# Mutating an antibody against a fungal FKBP domain

The target was the FKBP-type domain of FK506-binding protein 2 from *Emericella nidulans*, a peptidyl-prolyl isomerase. The site was an aromatic pocket with a rim of strands, short helices and loops. All structures and outcomes described here were computed, and none was measured.

Target sequence: GDTVKMHYRGTLAEDGSQFDASYDRGTPFKFKLGAGRVIKGWDEGLLDMCVGEKRTLTIPPEYGYGDRGIGPIPGGATLIFQTELLEIE

Starting antibody Fv: VH: QVQLVQSGPEVKKPGASVKVSCKASGYTFTKYAISWVRQAPGQGLEWLGWIFGHSGHTNYAQKFQGRVTMTTDTSTSTASMELRSLRSDDTAVYYCARLDPVPVDDEFPPGTYVFDPWGQGTLVTVSS VL: DIQMTQSPVSLSASVGDRVTITCRASQSIYKYLNWYQQKPGRAPKLLIYYASNLHTGGPSRFSGRGSETEFSLTISSLQPEDFATYYCQQDFSDPTTFGQGTKLEIK

Residues are numbered sequentially along each chain. H: and L: mark the antibody's heavy and light chains, and target residues have no prefix. Each design was built from and compared with the best so far, called the incumbent.

## Around the Ile70–Pro72 loop

Design 1, H:Leu99 to Phe with H:Glu107 to Ser, was predicted to impair binding. Phenylalanine lay against Gly71 and Pro72 as leucine had, and position 107 still only grazed the target. However, the backbone hydrogen bonds from H:Asp106 to Lys30 and from H:Phe108 to Arg37 disappeared, suggesting that the pair disturbed CDR-H3.

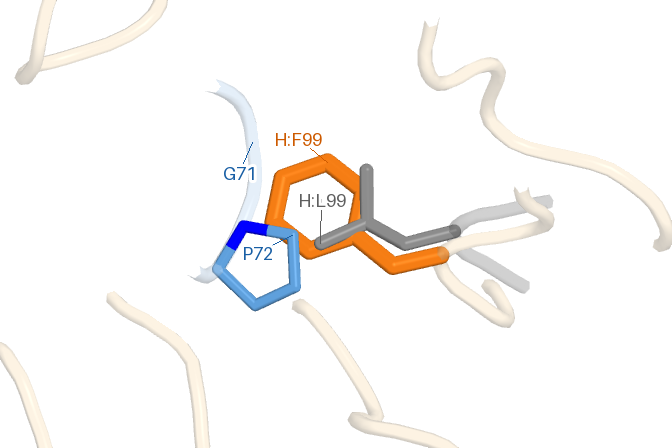
H:Leu99 to Phe beside Gly71 and Pro72, with the old side chain gray, the new one orange and target residues blue. Throughout, dashed lines are the polar contacts of just the one model drawn; the text counts only contacts that most of the models share.

In design 2, H:Phe52 to Tyr and H:Phe108 to Leu left predicted binding about unchanged. Tyrosine kept the contacts with Leu12, Ser17 and Pro72 and added a hydrogen bond to the Pro72 backbone. Leucine retained the backbone bond to Arg37 and reached Val38. These additions brought no evident benefit, and the starting antibody remained the incumbent.

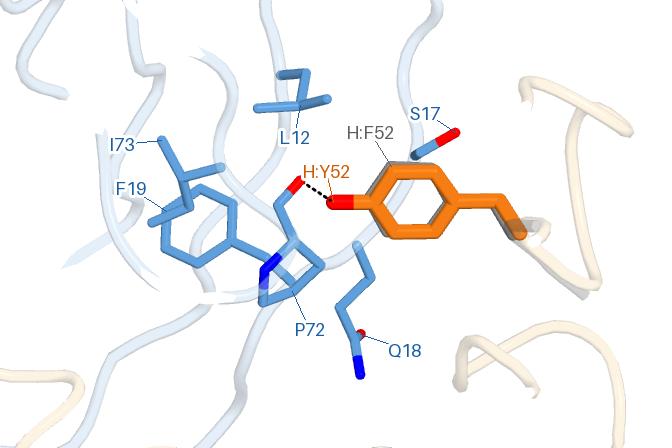
H:Phe52 to Tyr near Leu12, Ser17 and Pro72.

H:Tyr113 to Ile and L:Tyr32 to Val, in design 3, were predicted to impair binding severely. H:Tyr113 had rested against Phe19, Ile70, Gly71 and Pro72 while hydrogen-bonding to the Phe19 backbone, and L:Tyr32 had touched Ile70. With shorter, branched replacements, the antibody could not be placed reliably.

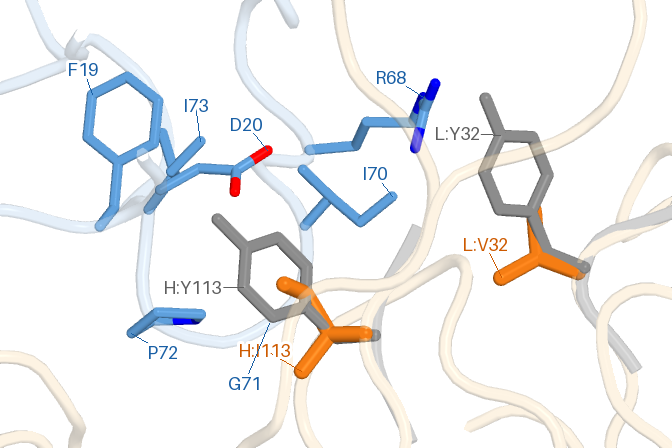
H:Tyr113 to Ile and L:Tyr32 to Val, overlaid on the earlier pose near Phe19, Ile70 and Pro72.

Design 4 paired H:Tyr113 to Val with L:Phe92 to Asp and was also predicted to impair binding greatly, leaving no dependable model of the complex. Valine lacks tyrosine's reach and hydroxyl, while aspartate removed a ring that had lain against Arg68.

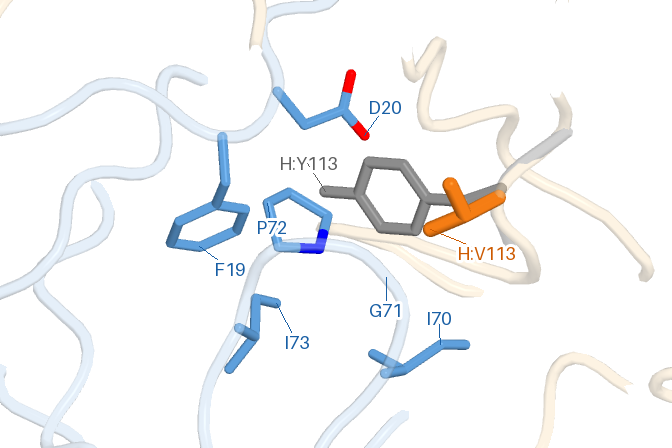
H:Tyr113 to Val, overlaid on the earlier pose near Phe19 and Ile70 to Ile73.

For design 5, H:Phe52 to Leu with H:Tyr113 to Pro, the prediction was again severely impaired binding and an uncertain placement. Both original rings had touched Pro72. Losing H:Tyr113 was common to designs 3 to 5, which suggests that its ring and hydroxyl mattered, although it was never mutated alone.

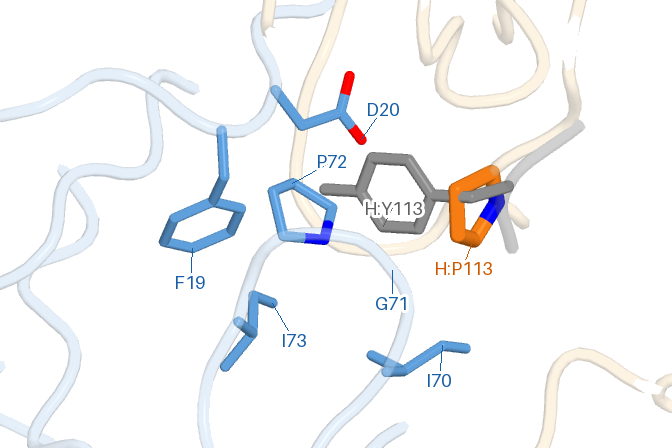
H:Tyr113 to Pro, overlaid on the earlier pose near Phe19, Gly71 and Pro72.

## The rim from Asp24 to Arg37

Design 6 combined H:Pro103 to Gln with L:Tyr32 to Leu and was predicted to improve binding. Proline had simply touched Arg25. Glutamine, whose amide both donates and accepts hydrogen bonds, bonded to Arg25 and the backbone of Thr27 and Pro28, and also lay against Phe29. Leucine preserved the Ile70 contact, while H:Asp105 and H:Asp106 gained contact with Lys30 and Phe31, respectively. The glutamine is the likelier explanation, but it was not tested separately. Both mutations entered the new incumbent.

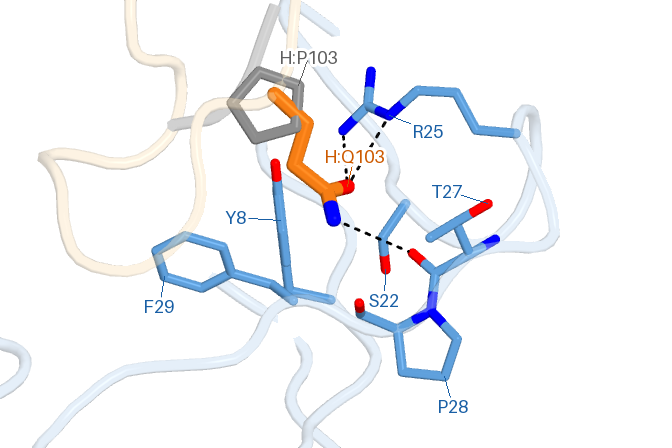
H:Pro103 to Gln among Arg25, Thr27, Pro28 and Phe29.

H:Lys31 to Asn and L:Phe92 to Tyr, in design 7, were predicted to impair binding. Tyrosine reproduced phenylalanine's contacts with Arg68. Asparagine still touched Gln18 and removed a positive charge near Arg9, but it reduced the salt bridge with Asp24 to a neutral hydrogen bond. That salt bridge may have been worth more than the repulsion cost.

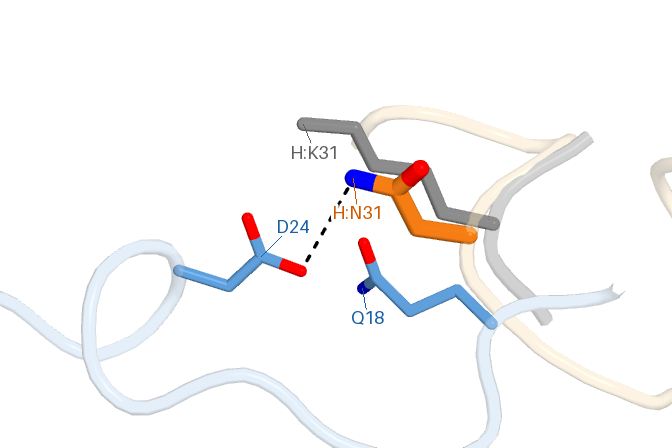
H:Lys31 to Asn beside Gln18 and Asp24.

Design 8, H:Asp106 to Glu with H:Glu107 to Trp, was predicted to impair binding sharply. The aspartate had formed a salt bridge with Arg37, touched Phe31 and hydrogen-bonded to the backbone of Lys30 and Lys32. Glutamate, with the same charge but an extra methylene, only brushed Arg37. Tryptophan settled against that arginine, the antibody shifted, and CDR-H2 lost contacts with Asp15 and Ser17. Added length or bulk may have spoiled a close fit.

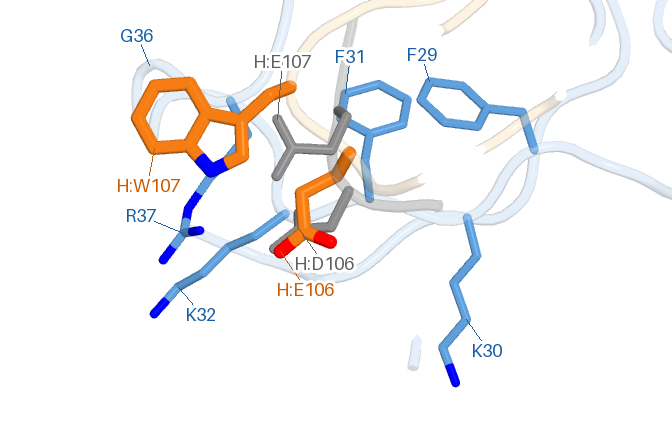
H:Asp106 to Glu and H:Glu107 to Trp near Lys30, Phe31, Lys32 and Arg37.

## The pocket and its borders

With H:Phe52 to Ser and H:Pro110 to Leu, design 9 was predicted to impair binding greatly. Serine made no lasting contact where the ring had met Leu12, Ser17 and Pro72. Proline had fitted against Phe19, Asp20 and Tyr65, whereas leucine only skimmed the pocket. The antibody moved, and H:Gln103 lost its bond to Thr27. Proline's rigid ring may have held the loop in shape.

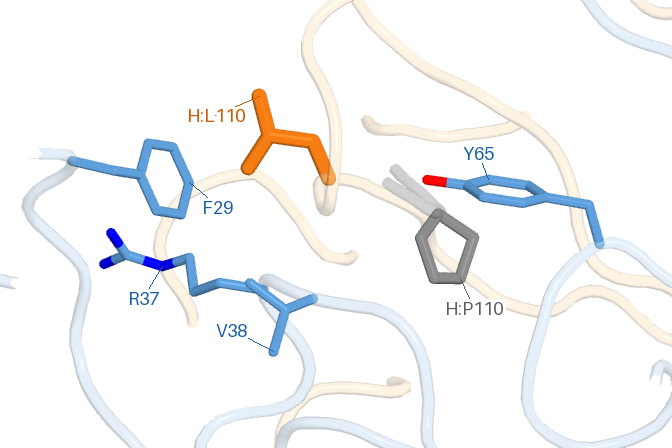
H:Pro110 to Leu near Phe29, Arg37, Val38 and Tyr65, with the old antibody overlaid on the new pose.

Design 10 carried H:Phe52 to Trp and H:Pro109 to Asp, and binding was predicted to be severely impaired. Tryptophan traded Leu12 for Gln18 and Phe19. Proline had nestled among Tyr8, Phe29, Val38 and Trp42, with its backbone bonded to Tyr65, but aspartate made only glancing contacts. Burying a carboxylate among nonpolar groups is costly, which plausibly explains the result.

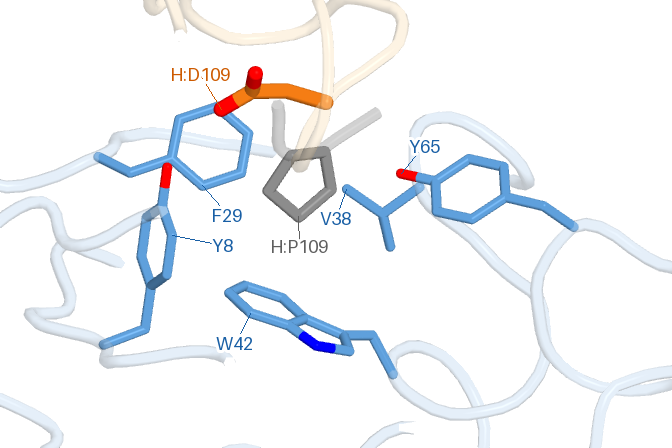
H:Pro109 to Asp among Tyr8, Phe29, Val38, Trp42 and Tyr65.

H:Phe52 to Leu and H:Phe108 to Asn, in design 11, were predicted to improve binding. Leucine only lightly touched phenylalanine's former partners, while H:Trp50 regained a hydrogen bond to the Gly71 backbone. At position 108, the backbone bond to Arg37 was lost, but asparagine kept the Ile39 contact and added Val38. These contacts do not clearly explain the gain, though they show that neither ring was indispensable. This design became the incumbent.

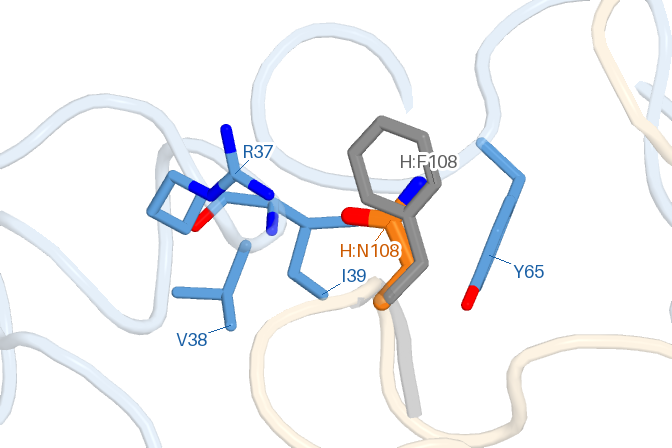
H:Phe108 to Asn beside Arg37, Val38, Ile39 and Tyr65.

## CDR-H3 and the neighboring CDR-H1

Design 12, H:Leu99 to Arg with H:Asn108 to Asp, was predicted to impair binding heavily, and no trustworthy arrangement emerged. Leucine had touched Gly71 and Pro72, and asparagine Val38 and Ile39. Both mutations introduced charge beside nonpolar surfaces, probably with little to repay the loss of surrounding water.

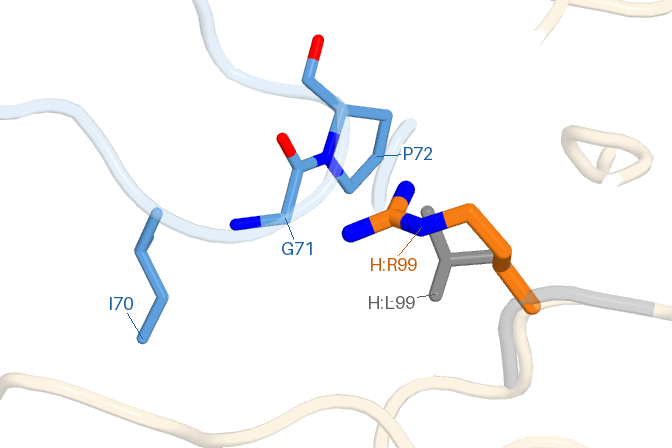
H:Leu99 to Arg, overlaid on the earlier pose near Ile70, Gly71 and Pro72.

In design 13, H:Lys31 to Asn and H:Asp106 to Gln were predicted to impair binding severely. Asparagine again exchanged the Asp24 salt bridge for a hydrogen bond. Glutamine lost aspartate's interactions along Lys30 to Lys32 and its salt bridge with Arg37, and H:Asp105 left Lys30. Since glutamate had fared similarly, position 106 appeared to need aspartate's short length, not merely its charge.

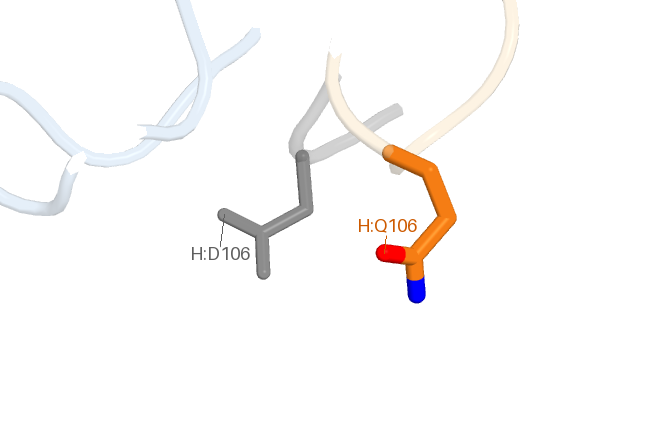
A close-up of H:Asp106 to Gln, with the old antibody overlaid on the new pose.

H:Leu99 to Gln with H:Val104 to Tyr, design 14, was predicted to impair binding greatly and yielded no reliable placement. A polar amide replaced the leucine against Gly71 and Pro72, and a large ring replaced a valine that had scarcely reached Phe29. Either could have been responsible.

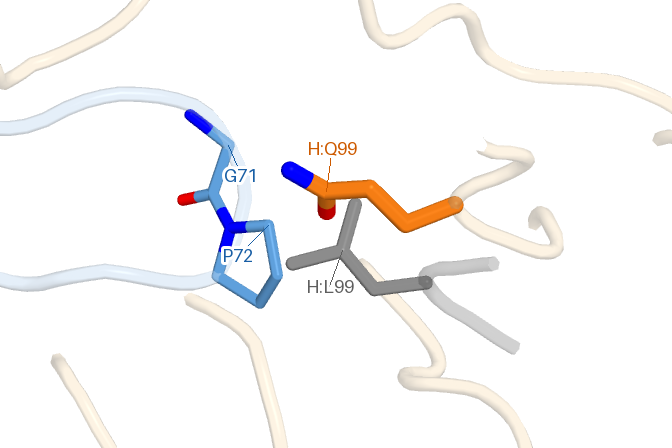
H:Leu99 to Gln beside Gly71 and Pro72.

Design 15, H:Tyr32 to Leu with H:Leu99 to Tyr, was predicted to impair binding. Position 32 lost its faint contact with Asp24. The new tyrosine still met Gly71 and Pro72, but H:Trp50 lost its bond to Gly71 and H:Asp106 its contact with Phe31. As in design 1, a ring at position 99 may have displaced its neighbors.

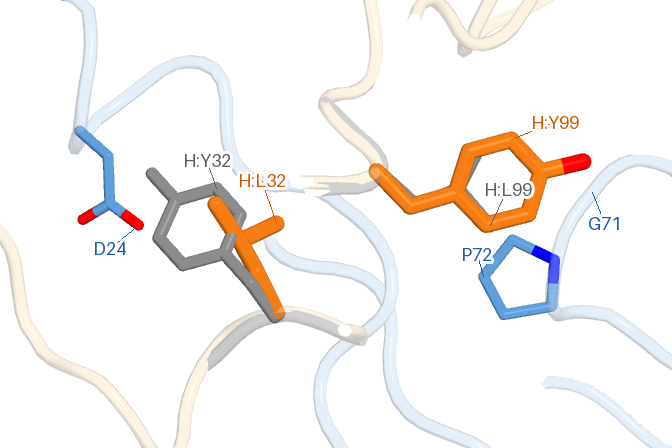
H:Leu99 to Tyr and H:Tyr32 to Leu, with Asp24, Gly71 and Pro72.

## What the target asks of a binder

Design 11 was the best overall, carrying H:Phe52 to Leu, H:Pro103 to Gln, H:Phe108 to Asn and L:Tyr32 to Leu. Its interface was modelled with confidence, and it was predicted to bind far better than the starting antibody.

Final sequence: VH: QVQLVQSGPEVKKPGASVKVSCKASGYTFTKYAISWVRQAPGQGLEWLGWILGHSGHTNYAQKFQGRVTMTTDTSTSTASMELRSLRSDDTAVYYCARLDPVQVDDENPPGTYVFDPWGQGTLVTVSS VL: DIQMTQSPVSLSASVGDRVTITCRASQSIYKLLNWYQQKPGRAPKLLIYYASNLHTGGPSRFSGRGSETEFSLTISSLQPEDFATYYCQQDFSDPTTFGQGTKLEIK

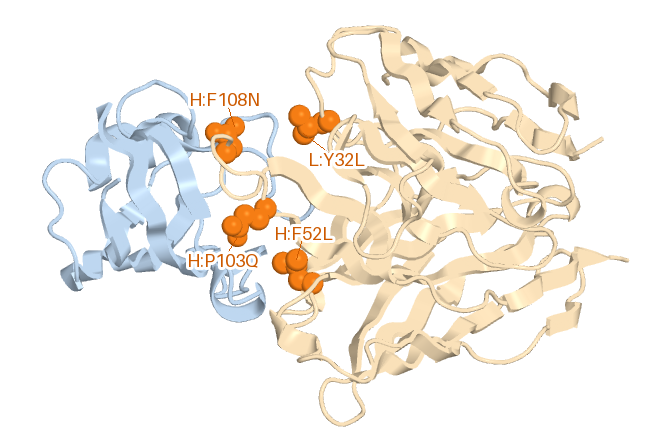
The final complex, with the target pale blue, the antibody pale orange and the mutated side chains as orange spheres.

Because mutations came in pairs, preferences at single positions remain inferences. The predictions favor H:Pro109 and H:Pro110 in the aromatic pocket, H:Tyr113 spanning Phe19 and the Ile70–Pro72 loop, and a medium-sized aliphatic residue, H:Leu99, against Gly71 and Pro72. On the rim they favor matched polar groups: H:Gln103 by Arg25, the short acid H:Asp106 by Arg37 and the neighboring strand, and a positive H:Lys31 opposite Asp24. H:Leu52, H:Asn108 and L:Leu32 show that smaller residues can replace some aromatics.

The predictions disfavor charge in the pocket or beside Val38 and Ile39, aromatic or polar replacements for H:Leu99, longer side chains in place of H:Asp106, and the loss of H:Tyr113 or either pocket proline.